# Nanobody design against the tellurite resistance protein TerB

The target was the tellurite resistance protein TerB from Xaviernesmea, or possibly one domain of it. Its site was mostly helical, with a short stretch of loop, and combined alanines and larger aliphatic residues with a few charged side chains.

Target sequence: MPTSASPQDALVYVMVMVAAADAVMADPELRRIGHIVRSLPVFDDFTDHRLVRAARDCATLLAGPEGLDITLEVVREALPTRLHETAYALGAELAAADGRLRLEEMRLLDMLRERLGLDRLVCAALDRAAIARSRRAPSQTT

Starting nanobody (VHH): QVQLQESGGGLVQAGGSLRLSCAASGSTISNAFMGWYRQAPGKQREFVAISLFSSTAYAGSVKGRFTISRDNAKNTVYLQMNSLEPEDTAVYYCNVVIRLQAYWGQGTQVTVSA

All structures and all changes in binding described here came from computation, and none was checked by measurement. Residues are numbered sequentially along each chain, not by an antibody numbering scheme. Each variant was built on the best design so far, called the reference, and compared with it.

## The CDR3 loop and its CDR2 neighbors

The L100G mutation lowered computed binding. In the starting nanobody, Leu100 of CDR3 lay against a hydrophobic patch formed by the target's Met17, Ala20, Ala21, Leu62, Leu68 and Leu108. With glycine there, the complex could not be modelled reliably. Glycine has no side chain to cover that patch and also loosens the backbone, so the leucine probably served as an anchor.

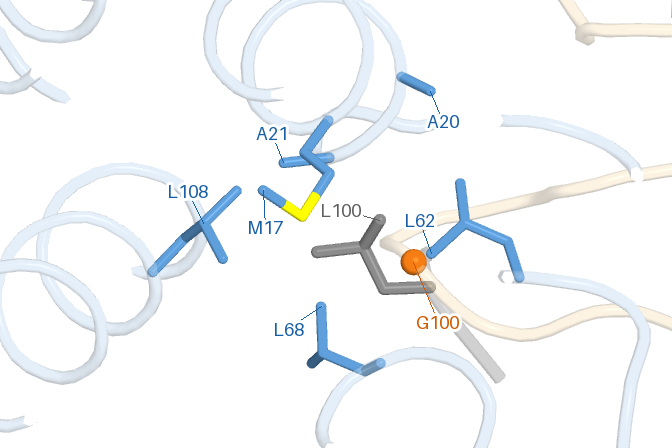
L100G, with the old side chain in gray, the new residue in orange and the target's Met17, Ala20, Ala21, Leu62, Leu68 and Leu108 in blue. In every panel, a dashed line is a polar contact in that particular model; a bond that most other predictions lack is treated as absent in the text.

S54Y+N95E+V97T was disfavored by the calculation. Ser54 in CDR2 had hydrogen-bonded to the backbone of the target's Asp27. In CDR3, Asn95 had grazed the target's Ala63, while Val97 rested on Leu62 and Ala63. The variant had no dependable placement. Added bulk at 54, a charge at 95 or a hydroxyl on the nonpolar contact at 97 could each have been responsible.

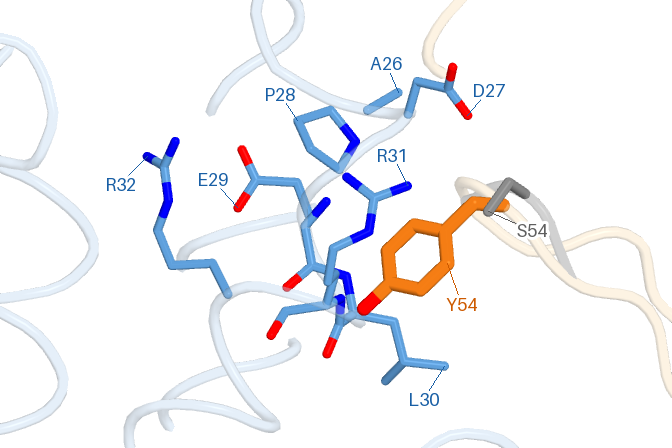
S54Y, with the variant laid onto the earlier design's pose, near the target's Ala26, Asp27, Pro28, Glu29 and Leu30.

Computed binding also went down with S54G+R99Y+L100F. This combination removed the Ser54 hydroxyl and put rings at two adjacent CDR3 positions: Arg99, which had only brushed the target's Ala20, Ala21 and Glu104, and Leu100. The binding mode became uncertain. A rigid phenylalanine may have fitted the hydrophobic patch less well than leucine, but the three mutations could not be judged separately.

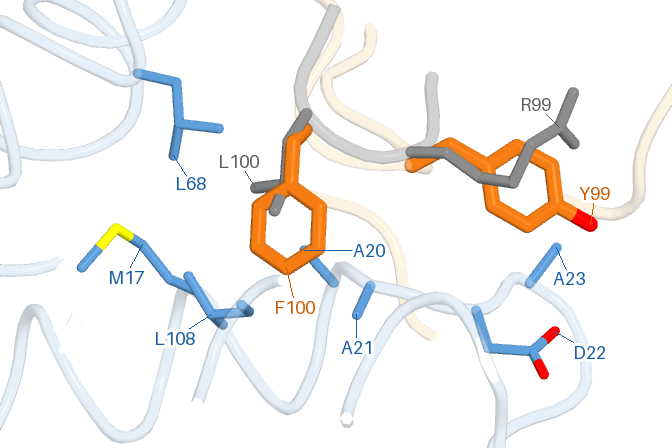
L100F and R99Y beside the target's Met17, Ala20, Ala21, Asp22, Ala23, Leu68 and Leu108.

The calculation disfavored I50T+S55G+L100P. In CDR2, Ile50 had leaned on the target's Arg56 and Ala59, and Ser55 had made marginal contact with its Leu30. No reliable complex emerged. Threonine offers less nonpolar surface than isoleucine, and proline constrains the backbone and lacks leucine's reach, so several causes were plausible. The starting nanobody remained the reference.

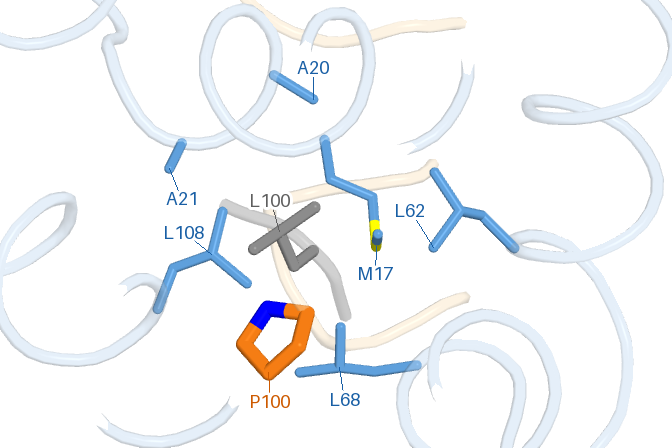
L100P, with the variant laid onto the earlier design's pose, against the target's Met17, Ala20, Ala21, Leu62, Leu68 and Leu108.

## Contacts around the target's loop, Ala20 and Ala63

With N31G+S54G+A102S, computed binding went up. Asn31 in CDR1 had touched the target's Ala23 and Ala26 and hydrogen-bonded to the Ala23 backbone, whereas Gly31 only skimmed those residues. Gly54 kept a hydrogen bond to the target's Asp27, now through its own backbone. In CDR3, Ser102 retained the alanine's contact with the target's Ala63 and added a hydrogen bond to its backbone. The binder's Phe53 also gained contact with the target's Val16.

The glycines may have let the loops settle, and the serine supplied a polar partner with little extra bulk, but no single mutation could be credited. S54G had also been part of a disfavored combination, so that earlier result did not rule out glycine at 54. All three mutations were carried into the new reference.

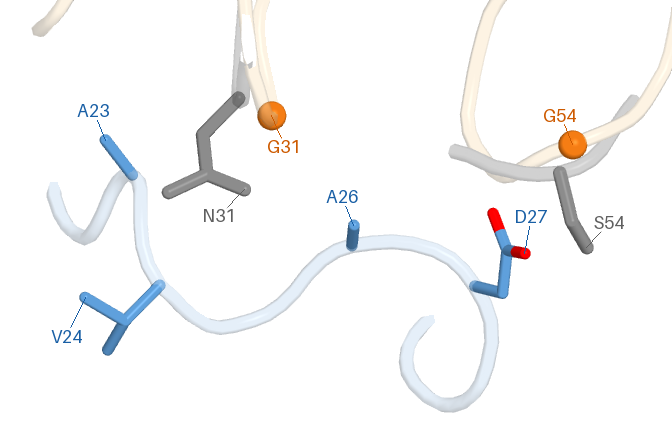
N31G and S54G next to the target's Ala23, Val24, Ala26 and Asp27.

F33Y sent computed binding sharply down. Phe33 in CDR1 had sat against the target's Val16, Ala20, Ala59 and Leu62, and the tyrosine variant could not be placed with confidence. The only difference was a hydroxyl, which suggested that this nonpolar surface had no room or no hydrogen-bonding partner for it.

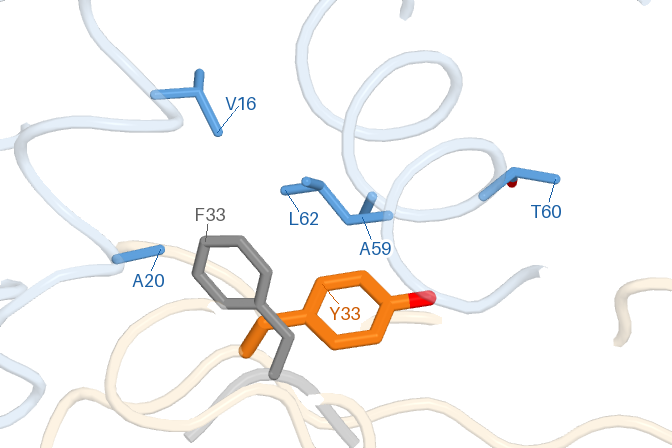
F33Y among the target's Val16, Ala20, Ala59, Thr60 and Leu62.

G31L+V97F+R99V was strongly disfavored by the calculation. Gly31 had lain lightly against the target's loop, Val97 had contacted its Leu62 and Ala63, and Arg99 in this reference formed a backbone-to-backbone hydrogen bond with its Ala20. The variant's position on the target was unresolved. Larger side chains at 31 and 97 may have crowded the interface, or the β-branched valine at 99 may have altered the shape of CDR3.

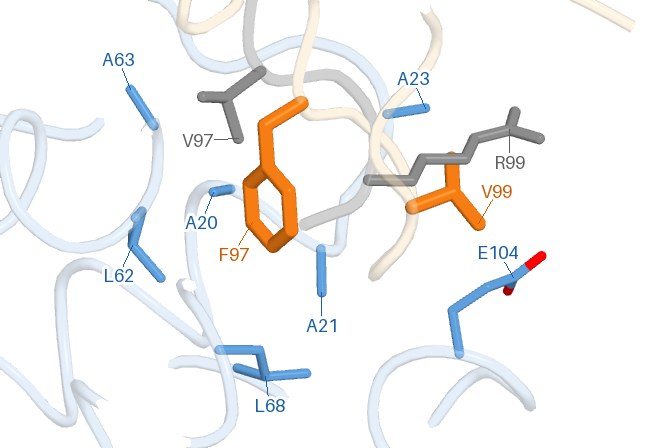
R99V and V97F near the target's Ala20, Ala21, Ala23, Leu62, Ala63 and Glu104.

On its own, V97Y caused a large drop in computed binding. Exchanging the compact valine that met the target's Leu62 and Ala63 for a long aromatic side chain left no trustworthy model of the complex. Space here was probably tight. The earlier threonine and phenylalanine variants were consistent with a preference for a small, nonpolar residue, though both carried other mutations.

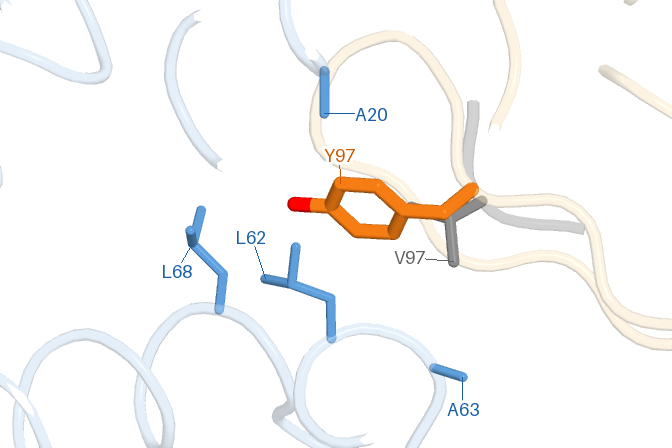
V97Y facing the target's Ala20, Leu62, Ala63 and Leu68.

Computed binding fell steeply with F53G. The CDR2 ring had spanned the target's Val16, Ala19, Glu29 and Leu30, and without it the nanobody found no well-defined position. Phe53 probably provided a second hydrophobic anchor, on a different part of the site from Leu100.

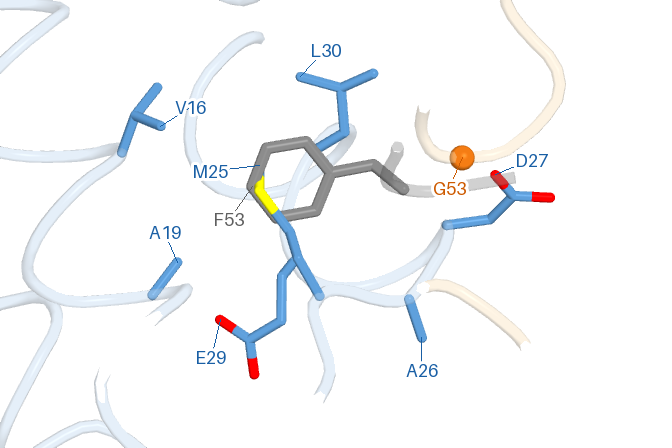
F53G with the target's Val16, Ala19, Met25, Glu29 and Leu30.

The calculation strongly disfavored S102L. Ser102 had rested on the target's Ala63 and hydrogen-bonded to its backbone, and the leucine variant gave no convincing arrangement. Leucine cannot make that side-chain bond, but neither could the starting alanine, which had supported a defined complex. Excess size was therefore the likelier explanation.

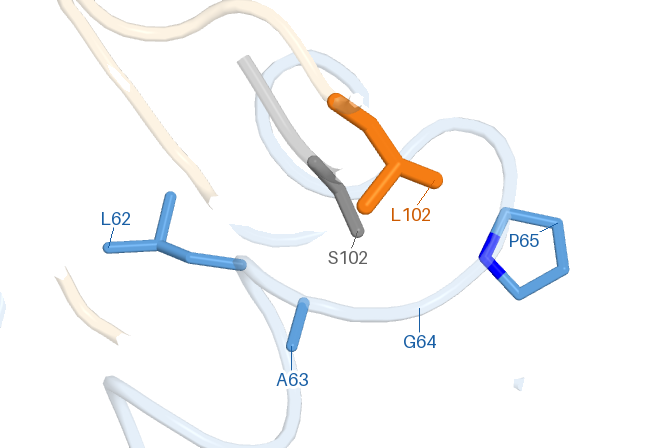
S102L beside the target's Leu62, Ala63, Gly64 and Pro65.

## CDR2 and CDR3 along the helix from Val52 to Ala63

A57D raised computed binding by a large margin. Ala57 in CDR2 had simply touched the target's Arg56. Asp57 contacted the target's Val52 and Arg56 and formed salt bridges with its Arg53 and Arg56, while the backbone of the binder's Tyr58 gained a hydrogen bond to Arg56. Those arginines lay about a helical turn apart, and a short acidic side chain appeared well placed to meet their positive charge. This variant became the reference.

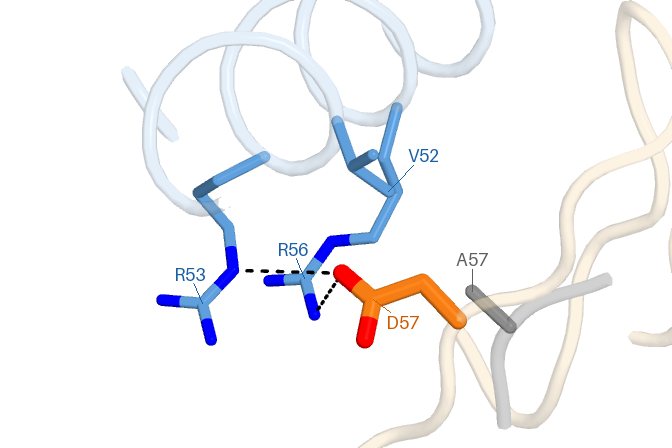
A57D with the target's Val52, Arg53 and Arg56.

N95S was heavily disfavored by the calculation. Asn95, at the base of CDR3, had by now settled against the target's Ala63, which the shorter serine scarcely reached. So small a contact change did not fully explain the size of the loss. The asparagine may also have supported the loop's conformation.

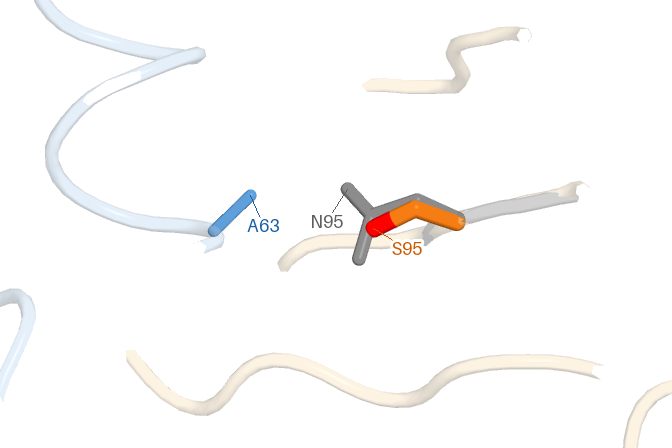
N95S near the target's Ala63.

Computed binding went down with L52F. The binder's Leu52 in CDR2 had contacted the target's Ala55, and phenylalanine reached both Ala55 and Arg56. Elsewhere, the binder's Arg99 picked up contact with the target's Asp22, but the Tyr58 hydrogen bond to Arg56 disappeared. The larger ring may have disturbed the arrangement around that arginine at a cost greater than its extra contact repaid.

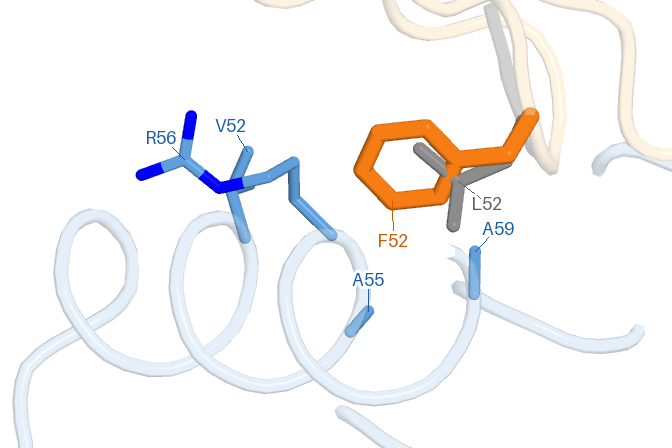
L52F against the target's Val52, Ala55, Arg56 and Ala59.

At the same position, L52K brought computed binding far down. With lysine replacing the leucine that had rested on the target's Ala55, the docking became uncertain. A positive charge was probably unwelcome on a nonpolar contact next to the target's Arg56. Together, the two substitutions suggested that this position suited a medium-sized aliphatic residue.

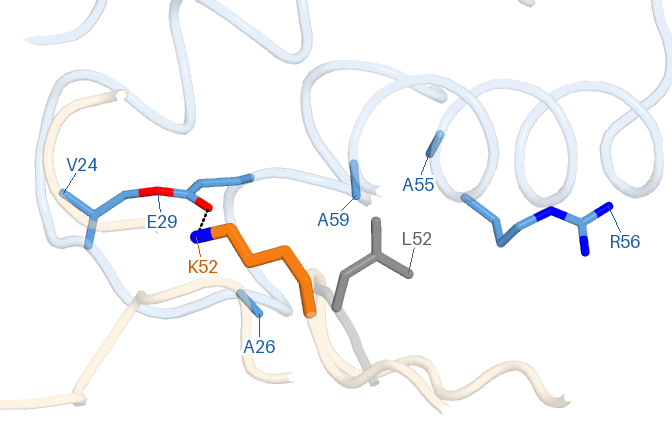
L52K amid the target's Val24, Ala26, Glu29, Ala55, Arg56 and Ala59.

S102R was strongly disfavored by the calculation. The serine's close, hydrogen-bonded fit against the target's Ala63 gave way to a complex that could not be confidently modelled. Arginine can donate hydrogen bonds but is much longer than serine. Since leucine had fared similarly despite very different chemistry, limited room was the simplest inference.

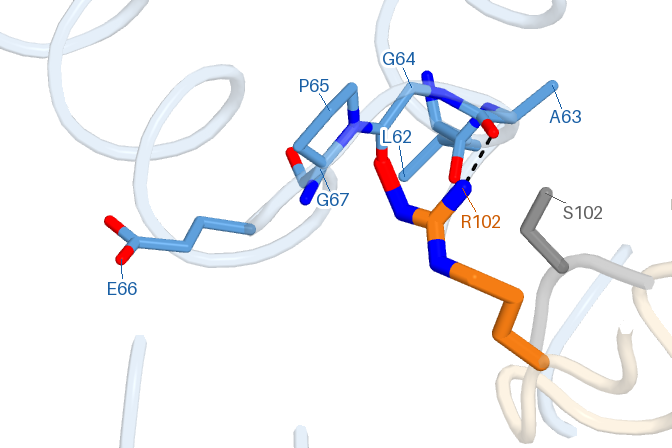
S102R beside the target's Leu62, Ala63, Gly64, Pro65 and Glu66.

D57W produced a large fall in computed binding. Tryptophan still touched the target's Val52 and Arg56, but the salt bridges to Arg53 and Arg56 were gone. The binder's Phe47 and Ile50 also lost contact with Arg56, as did the Tyr58 backbone, although Gly54 regained a backbone hydrogen bond to the target's Asp27. Like the comparison with alanine, this suggested that negative charge mattered more here than surface area.

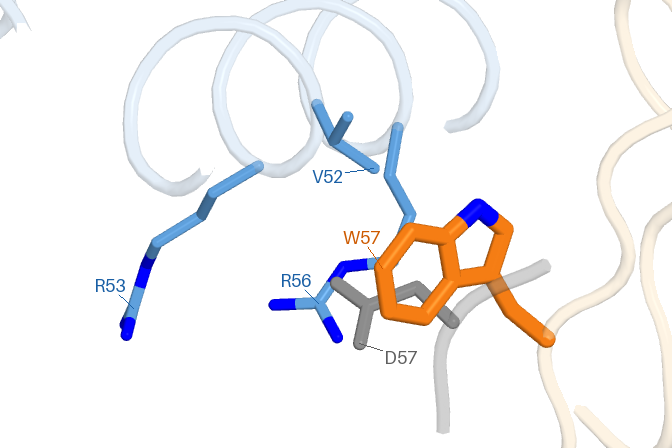
D57W with the target's Val52, Arg53 and Arg56.

I98L was favored by the calculation. Neither isoleucine nor leucine at this CDR3 position made a persistent contact with the target, so the contacts did not explain the gain. Removing the β-branch may have helped the loop present Val97 and Leu100, but that remained conjecture. The mutation was kept.

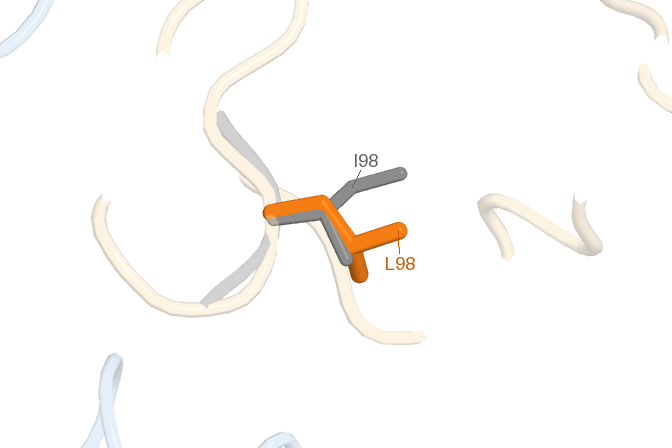
I98L, with no target residue close enough to be drawn.

## The complete interface

The best design overall carried N31G+S54G+A57D+I98L+A102S. Its computed binding was far above that of the starting nanobody, and its interface was predicted with confidence.

Final nanobody: QVQLQESGGGLVQAGGSLRLSCAASGSTISGAFMGWYRQAPGKQREFVAISLFGSTDYAGSVKGRFTISRDNAKNTVYLQMNSLEPEDTAVYYCNVVLRLQSYWGQGTQVTVSA

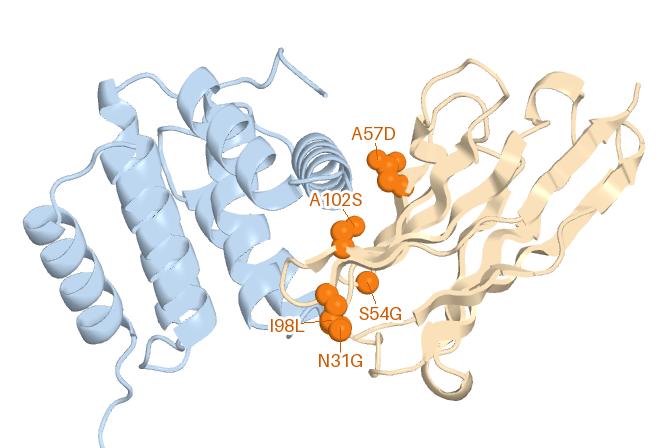
The whole final complex, with the target in pale blue, the binder in pale orange and the side chains that differ from the start as orange spheres.

The predictions favored a hydrophobic core with closely fitted side chains. The binder's Leu100 covered the target patch around Met17, Leu62, Leu68 and Leu108. Phe33 lay over the target's Val16, Ala20, Met25 and Ala59, and Phe53 over its Val16, Ala19, Met25, Glu29 and Leu30. Aliphatic Leu52 and Val97 suited the target's Ala55 and Leu62–Ala63, respectively.

Around that core, the calculation favored an acidic residue at binder position 57. In the final model, Asp57 kept its salt bridge to the target's Arg56, which was also met by the binder's Phe47, Ile50 and Tyr58 backbone. At the target's Ala63, the preferred arrangement was Asn95 alongside a small residue at 102, with Ser102 and framework Trp104 hydrogen-bonding to the target backbone. Leucine was favored over isoleucine at 98, and glycines at 31 and 54 only as part of a combination.

The changes to avoid, by these predictions, were stripping the side chain from binder position 53 or 100, adding a hydroxyl to Phe33, shortening Asn95, putting bulk at 97 or 102, placing a ring or positive charge at 52, and giving up the negative charge at 57.